Biochemist: The target is a CULT domain-containing protein from a Leptospiraceae bacterium: MRLIPLAEQKPGSEYPDAVRELLRSRNTKLRDAEETRELHQKERSEYAPWLVCARCAEPITMPENACSVDGRHRHICTNPQGITFEIGCFTQAPGVQTVGPEIIEHTWFAHYAWRIALCSRCHTHLGWCYTQERSADTDTLTKFAGLILNRLRAGNMPGSFS

The starting nanobody, numbered sequentially along its chain, is: QVQLQESGGGLVQAGGSLRLSCAASGSTSGINFMGWYRQAPGKEREFVAGIRKDGSTNYADSVKGRFTISRDNDTVYLQMNSLKPEDTAVYYCAALVIENLLGQDVDEYWGQGTQVTVSS

A model of the two together, with the target as the first chain:
Amino acid sequence: MRLIPLAEQKPGSEYPDAVRELLRSRNTKLRDAEETRELHQKERSEYAPWLVCARCAEPITMPENACSVDGRHRHICTNPQGITFEIGCFTQAPGVQTVGPEIIEHTWFAHYAWRIALCSRCHTHLGWCYTQERSADTDTLTKFAGLILNRLRAGNMPGSFS
Amino acid sequence: QVQLQESGGGLVQAGGSLRLSCAASGSTSGINFMGWYRQAPGKEREFVAGIRKDGSTNYADSVKGRFTISRDNDTVYLQMNSLKPEDTAVYYCAALVIENLLGQDVDEYWGQGTQVTVSS
């Protein structure tokens, strides 16, 4: 399996196309003319882009939550059944709901237990939520989500989130 | 394994009603979620309504207040009222099965679909 190198948490780096396009589009918008700059400051939180469930458009996380774990944002992981996923790491994913207990067996991230993470609306399997078993190191994340990137897409529907 | 059989589709005038059924058979004890999705020609498949193992329900915004999902044992129903031409699609039943939490995956099963056509 080919490991995909991941740059640091920067827009437009080694993210999947949907994530890179979303981050690229936001950066371009932020560098627009003066009038968009004023609108941008007043309405930024209302129009912030989301990564949404590809099947039901439930808001899952924001691109600014992207993070690196084990030196990478993106990981190619294979489960015990031989199914391969490309996941991206996020510090939080408020649109998911977890199922089951924390499990350490077959974890892809040493010292992190996983739980299956489903879309909170339509229950599409979106990935796993990870919790560090017992952290003694303040330089590592205590929690993160590993989200299956081809099950997310960009969403810019400010009014649809209420 | 789980097999899903949809029924209840058809042609109806706008404002009318239809009731879809989806019967699940096979190894159904692991079903965590059952739901309805729809796909209109030239569009992606979209979520319509779902029901969790604990009985709680969710709906797409476009159908909330008009559609009602319910379950009786391993059969799920979608009552569709106040139908609109934009509800025209093939409706698919899906079941999400979590039998082995240690497997780091979730199994999905789909029916063959039932056509719903709403004429104006």

Structural biologist: Every structure and binding effect here is computed rather than measured.

Biochemist: Does L102P, in CDR3, disrupt association with the target?

Structural biologist: Yes, predicted association weakens, so the starting design stays. The binder's Leu102 rests against target Ile103, a hydrophobic pairing, whereas proline only grazes target Pro80 and His106. Binder Gln104 also loses its packing against His106.

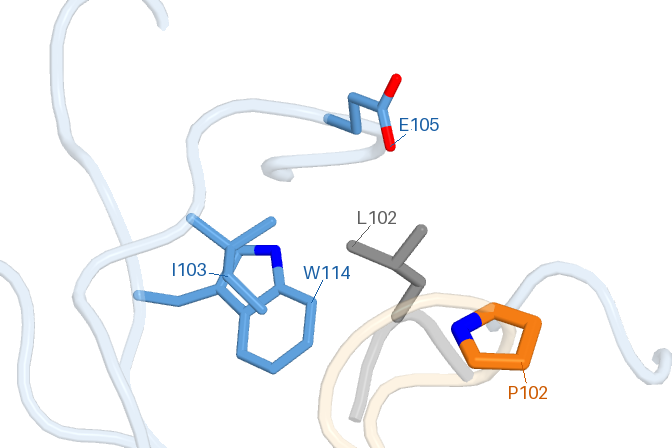
L102P near target Ile103, Glu105 and Trp114, with the old side chain gray, the new one orange and target residues blue. In every panel, a dashed line is a polar contact in that particular model; the text follows the consensus of the predictions, so the two can differ.

Biochemist: How does L96Y, also in CDR3, compare with the starting design?

Structural biologist: It outperforms it in predicted affinity and is carried forward. Leucine hardly reaches target His123, while tyrosine lies against His123 and Thr124 and hydrogen-bonds to target Arg55. That added reach seems to outweigh two backbone hydrogen bonds lost elsewhere.

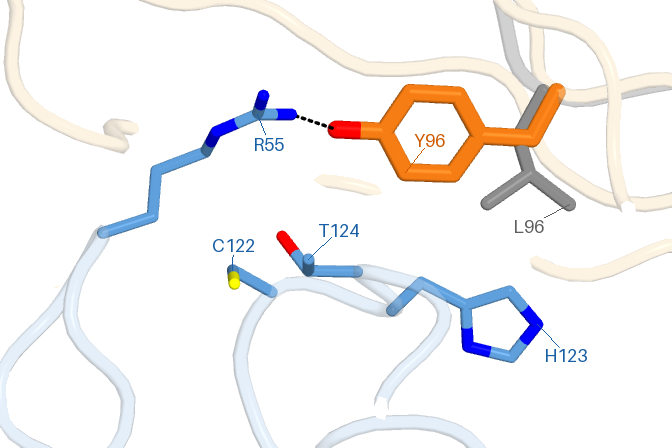
L96Y with target Arg55, His123 and Thr124.

Biochemist: Does F33M, in CDR1, make the binder stick better?

Structural biologist: No, predicted binding is far worse, and we keep phenylalanine. Both side chains sit against target Cys122 and His123, so the contacts don't explain the drop.

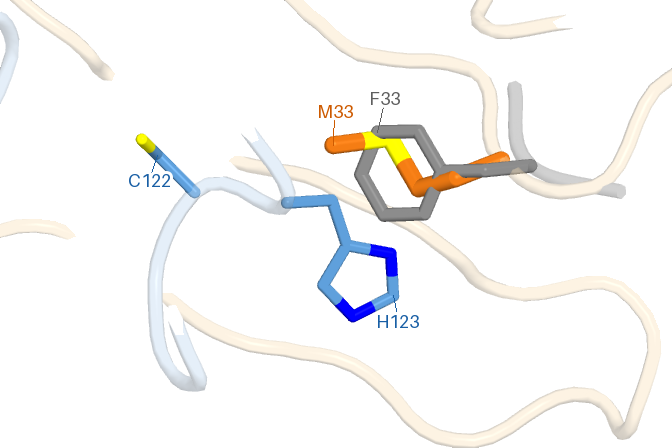
F33M with target Cys122 and His123.

Biochemist: Does F33L+Y59W disrupt association?

Structural biologist: Yes, severely in the prediction, so neither is kept. Binder Phe33 leans on target Cys122 and His123, and Tyr59 in CDR2 skims target Arg121. The variant has no reliable placement, and this round cannot apportion blame.

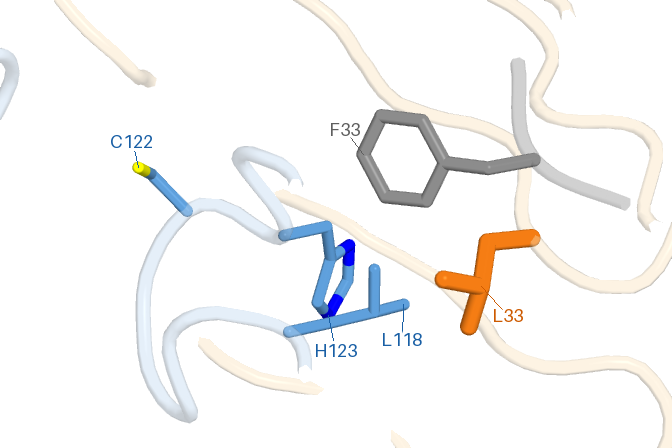
F33L with target Leu118, Cys122 and His123.

Biochemist: How does R52Y+L101Y compare with the best design so far?

Structural biologist: It falls far short in predicted affinity and is dropped. Binder Arg52, in CDR2, hydrogen-bonds to target Gln97 and the Ser120 backbone, while Leu101 in CDR3 makes only glancing contacts. Tyrosine may not replace arginine's bonds, but the pose is uncertain and either mutation could be responsible.

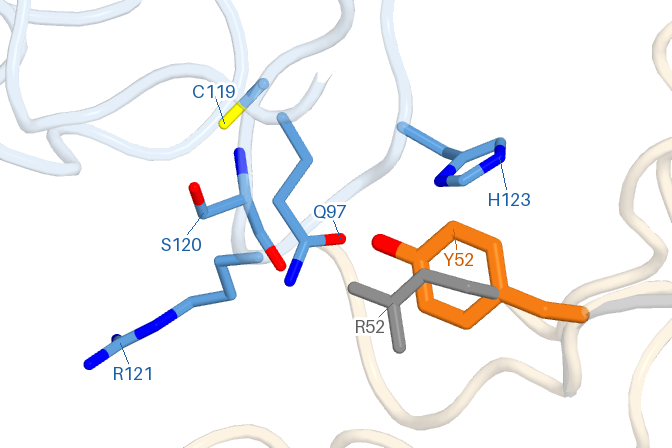
R52Y, laid onto the earlier design's pose, with target Gln97, Ser120 and His123.

Biochemist: Does N32W, in CDR1, improve binding?

Structural biologist: No, computed binding is much worse, so asparagine stays. Its hydrogen bond to target His123 gives way to tryptophan packing against target Val99. The large ring may suit this spot poorly.

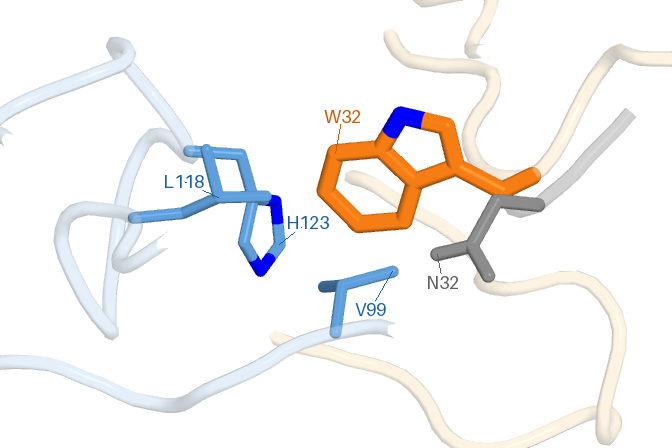
N32W with target Val99, Leu118 and His123.

Biochemist: Does Q104W, in CDR3, disrupt association?

Structural biologist: Yes, the predicted loss is large, and we discard it. Binder Gln104 nestles among target His106, Trp108, Trp114 and Trp128. Another tryptophan might overcrowd that aromatic pocket, though no dependable pose emerges to show it.

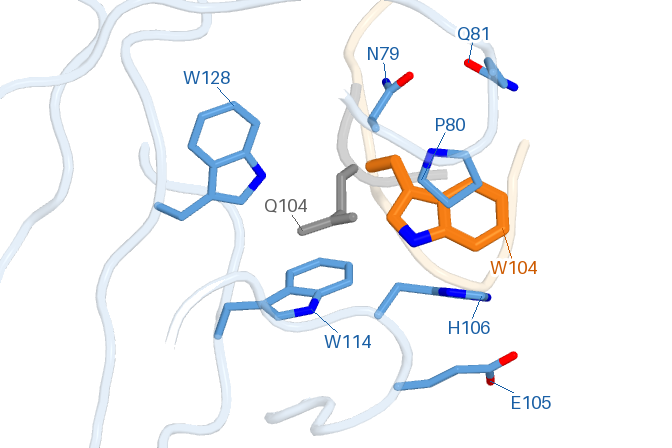
Q104W with target His106, Trp114 and Trp128.

Biochemist: How does F33L+R52K+N58S+D105Q compare?

Structural biologist: It falls far short in the prediction, and none is retained. Binder Arg52 and Asn58 both hydrogen-bond to the target's Ser120 backbone, which the shorter lysine and serine might miss. Binder Phe33 meets target His123, and Asp105 only brushes the surface. Without a trustworthy pose, I cannot separate the effects.

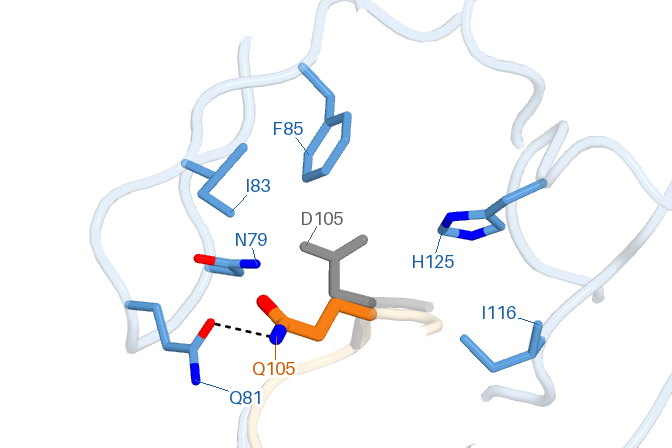
D105Q with target Asn79, Gln81 and His125.

Biochemist: Does N32G+L102F make it stick better?

Structural biologist: No, predicted binding worsens, and the pair is set aside. Glycine gives up the hydrogen bond to target His123, and phenylalanine, like proline earlier, loses the packing against target Ile103. Either loss could matter.

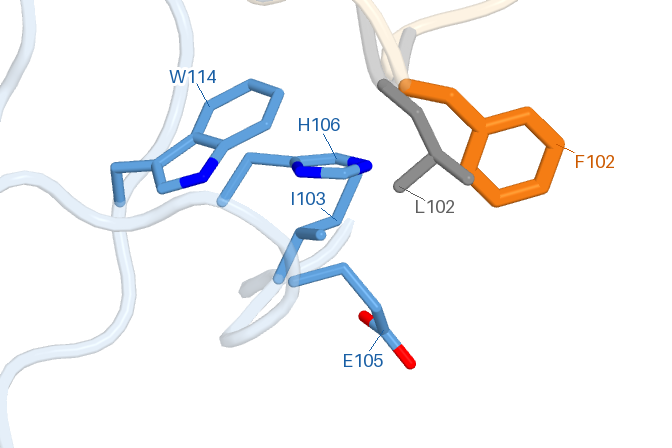
L102F with target Ile103, His106 and Trp114.

Biochemist: Does F33L alone disrupt association?

Structural biologist: Yes, sharply in the prediction, so Phe33 remains. Phenylalanine's contact with target Cys122 and His123 gives way to no credible pose. This mutation could therefore suffice to explain both earlier combinations containing it.

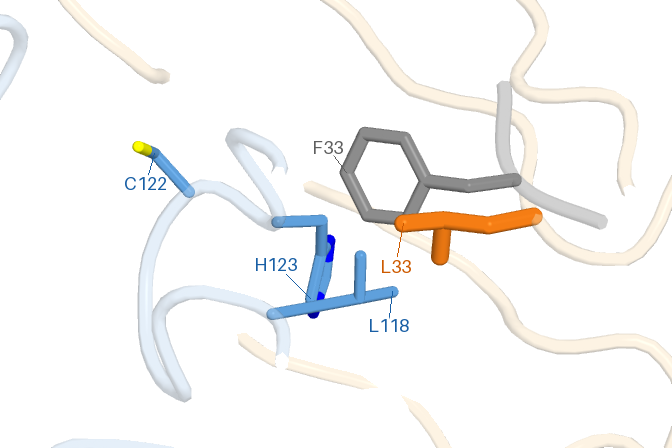
F33L with target Leu118, Cys122 and His123.

Biochemist: How does N58T, in CDR2, compare with the best design so far?

Structural biologist: It outperforms it in computed affinity and joins L96Y. The hydrogen bond shifts from the backbone of target Ser120 to that of Arg121, and packing against Arg121 persists. A compact polar side chain may fit this loop better, although binder Tyr37 and Arg52 each lose a hydrogen bond.

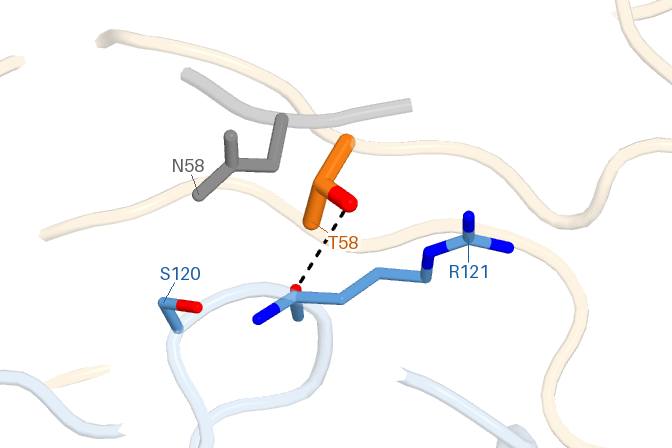
N58T with target Ser120 and Arg121.

Biochemist: Does Q104G improve binding?

Structural biologist: No, predicted binding is worse, so glutamine stays. Glycine makes a backbone hydrogen bond to target Trp128 but has no side chain to fill the aromatic pocket. Binder Val106 also loses its packing against target Ile116.

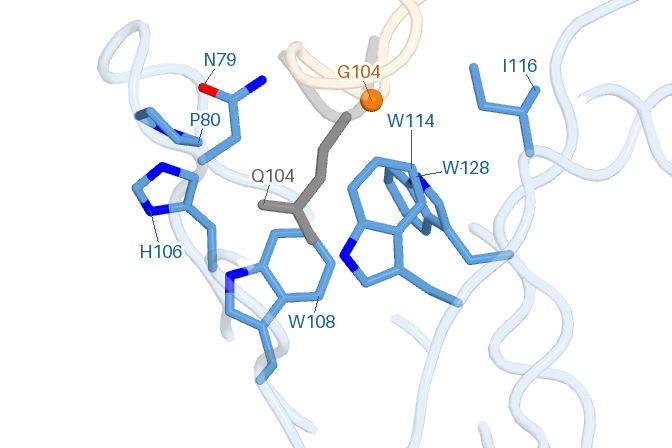
Q104G with target His106, Trp108, Trp114 and Trp128.

Biochemist: Does L101N disrupt association?

Structural biologist: Yes, modelled association weakens, and leucine is retained. It lightly brushes target Pro101, Ile103, Trp114 and Ile116, whereas asparagine finds no lasting contact. This hydrophobic patch probably offers little to a polar amide.

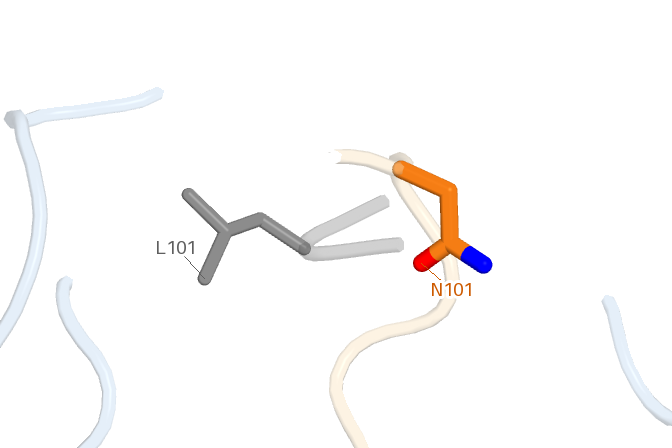
L101N, with the old binder laid onto the new pose and no target residue close enough to draw.

Biochemist: How does F33A+D105N compare?

Structural biologist: It outperforms the best design so far in the prediction, and both carry forward. Alanine still touches target His123, and asparagine, in CDR3, hydrogen-bonds to target Gln81. Binder Ile98 and Leu101 gain packing and Tyr37 regains its bond to the target's Cys122 backbone, though Asn32 and Arg52 lose theirs to His123. Neither mutation earns sole credit, but the ring at 33 is dispensable here.

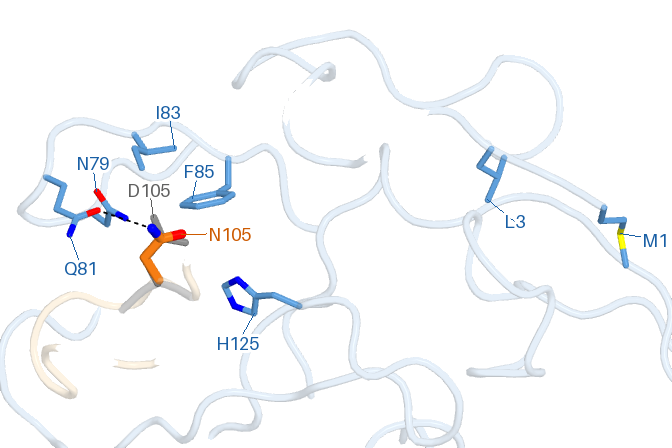
D105N with target Asn79, Gln81 and His125.

Biochemist: Does T58L make it stick better?

Structural biologist: No, predicted binding is far worse, so threonine stays. Leucine still lies against target Arg121 but cannot hydrogen-bond to its backbone, suggesting that this position needs a polar group.

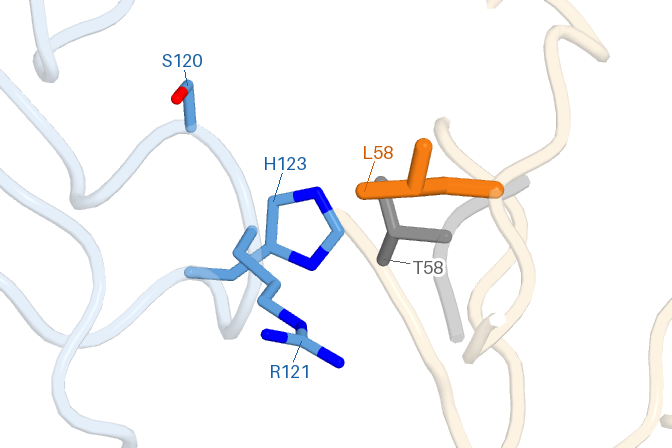
T58L with target Ser120, Arg121 and His123.

Biochemist: Does N32E+L101I+G103D+Q104G disrupt association?

Structural biologist: No, predicted association is promoted, and all four are kept. Binder Glu32 settles against target Val99, and Ile101 moves from target Pro101 to Ile103. Binder Asp103 preserves a backbone hydrogen bond to target Asn79 and adds contact with Gln81, while Gly104 bonds to target Trp128 through its backbone. Q104G was unfavorable alone, so its effect may depend on its neighbors, or the other mutations may outweigh it.

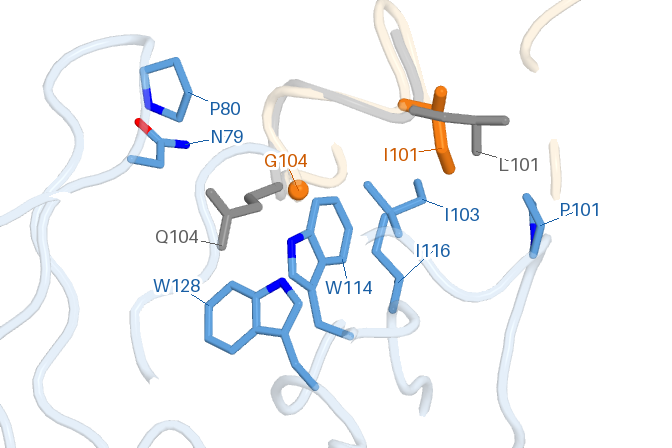
Q104G and L101I with target Pro101, Ile103, Trp114 and Trp128.

Biochemist: How does D103H, in CDR3, compare with the best design so far?

Structural biologist: It falls short in predicted affinity, so aspartate stays. Histidine keeps the backbone bond to target Asn79, enters the aromatic pocket and hydrogen-bonds to target Tyr130. However, it leaves target Gln81, and binder Leu102 comes off target Ile103, losses that may outweigh the new contacts.

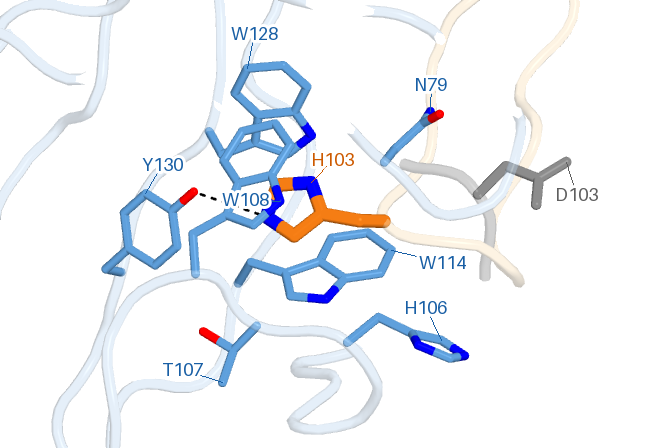
D103H with target His106, Trp108, Trp114, Trp128 and Tyr130.

Biochemist: Which design is best overall?

Structural biologist: The one carrying N32E+F33A+N58T+L96Y+L101I+G103D+Q104G+D105N, which has a confidently modelled interface and far better predicted binding than the start: QVQLQESGGGLVQAGGSLRLSCAASGSTSGIEAMGWYRQAPGKEREFVAGIRKDGSTTYADSVKGRFTISRDNDTVYLQMNSLKPEDTAVYYCAAYVIENILDGNVDEYWGQGTQVTVSS

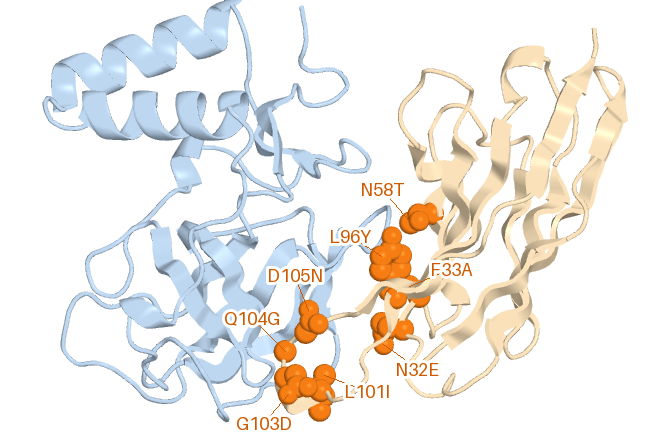
The final complex, with the target pale blue, the binder pale orange and side chains that differ from the start as orange spheres.

Biochemist: What does this target want from a binder?

Structural biologist: Around the target's Arg121–His125 loop and Arg55, the predictions favor tyrosine at binder position 96 and a small hydrogen-bonding threonine at 58. Binder Tyr37, Phe47 and Arg52 also hold this region, with salt bridges from binder Asp61 to target Arg121 and binder Glu108 to target Arg55.

In CDR3, they favor aliphatic side chains at 98, 101, 102 and 106 against the target's Val99, Ile103 and Ile116. Binder Asp103, Gly104 and Asn105 supply hydrogen bonds to target Asn79, Trp128 and Gln81, but like Glu32 and Ala33 they are supported only in combination.

The predictions argue against tryptophan at binder position 32 or 104, methionine or leucine at 33, leucine at 58, asparagine at 101, proline at 102 and histidine at 103. Replacements that cost Leu102 its contact with target Ile103 consistently fare worse, even when they add contacts elsewhere.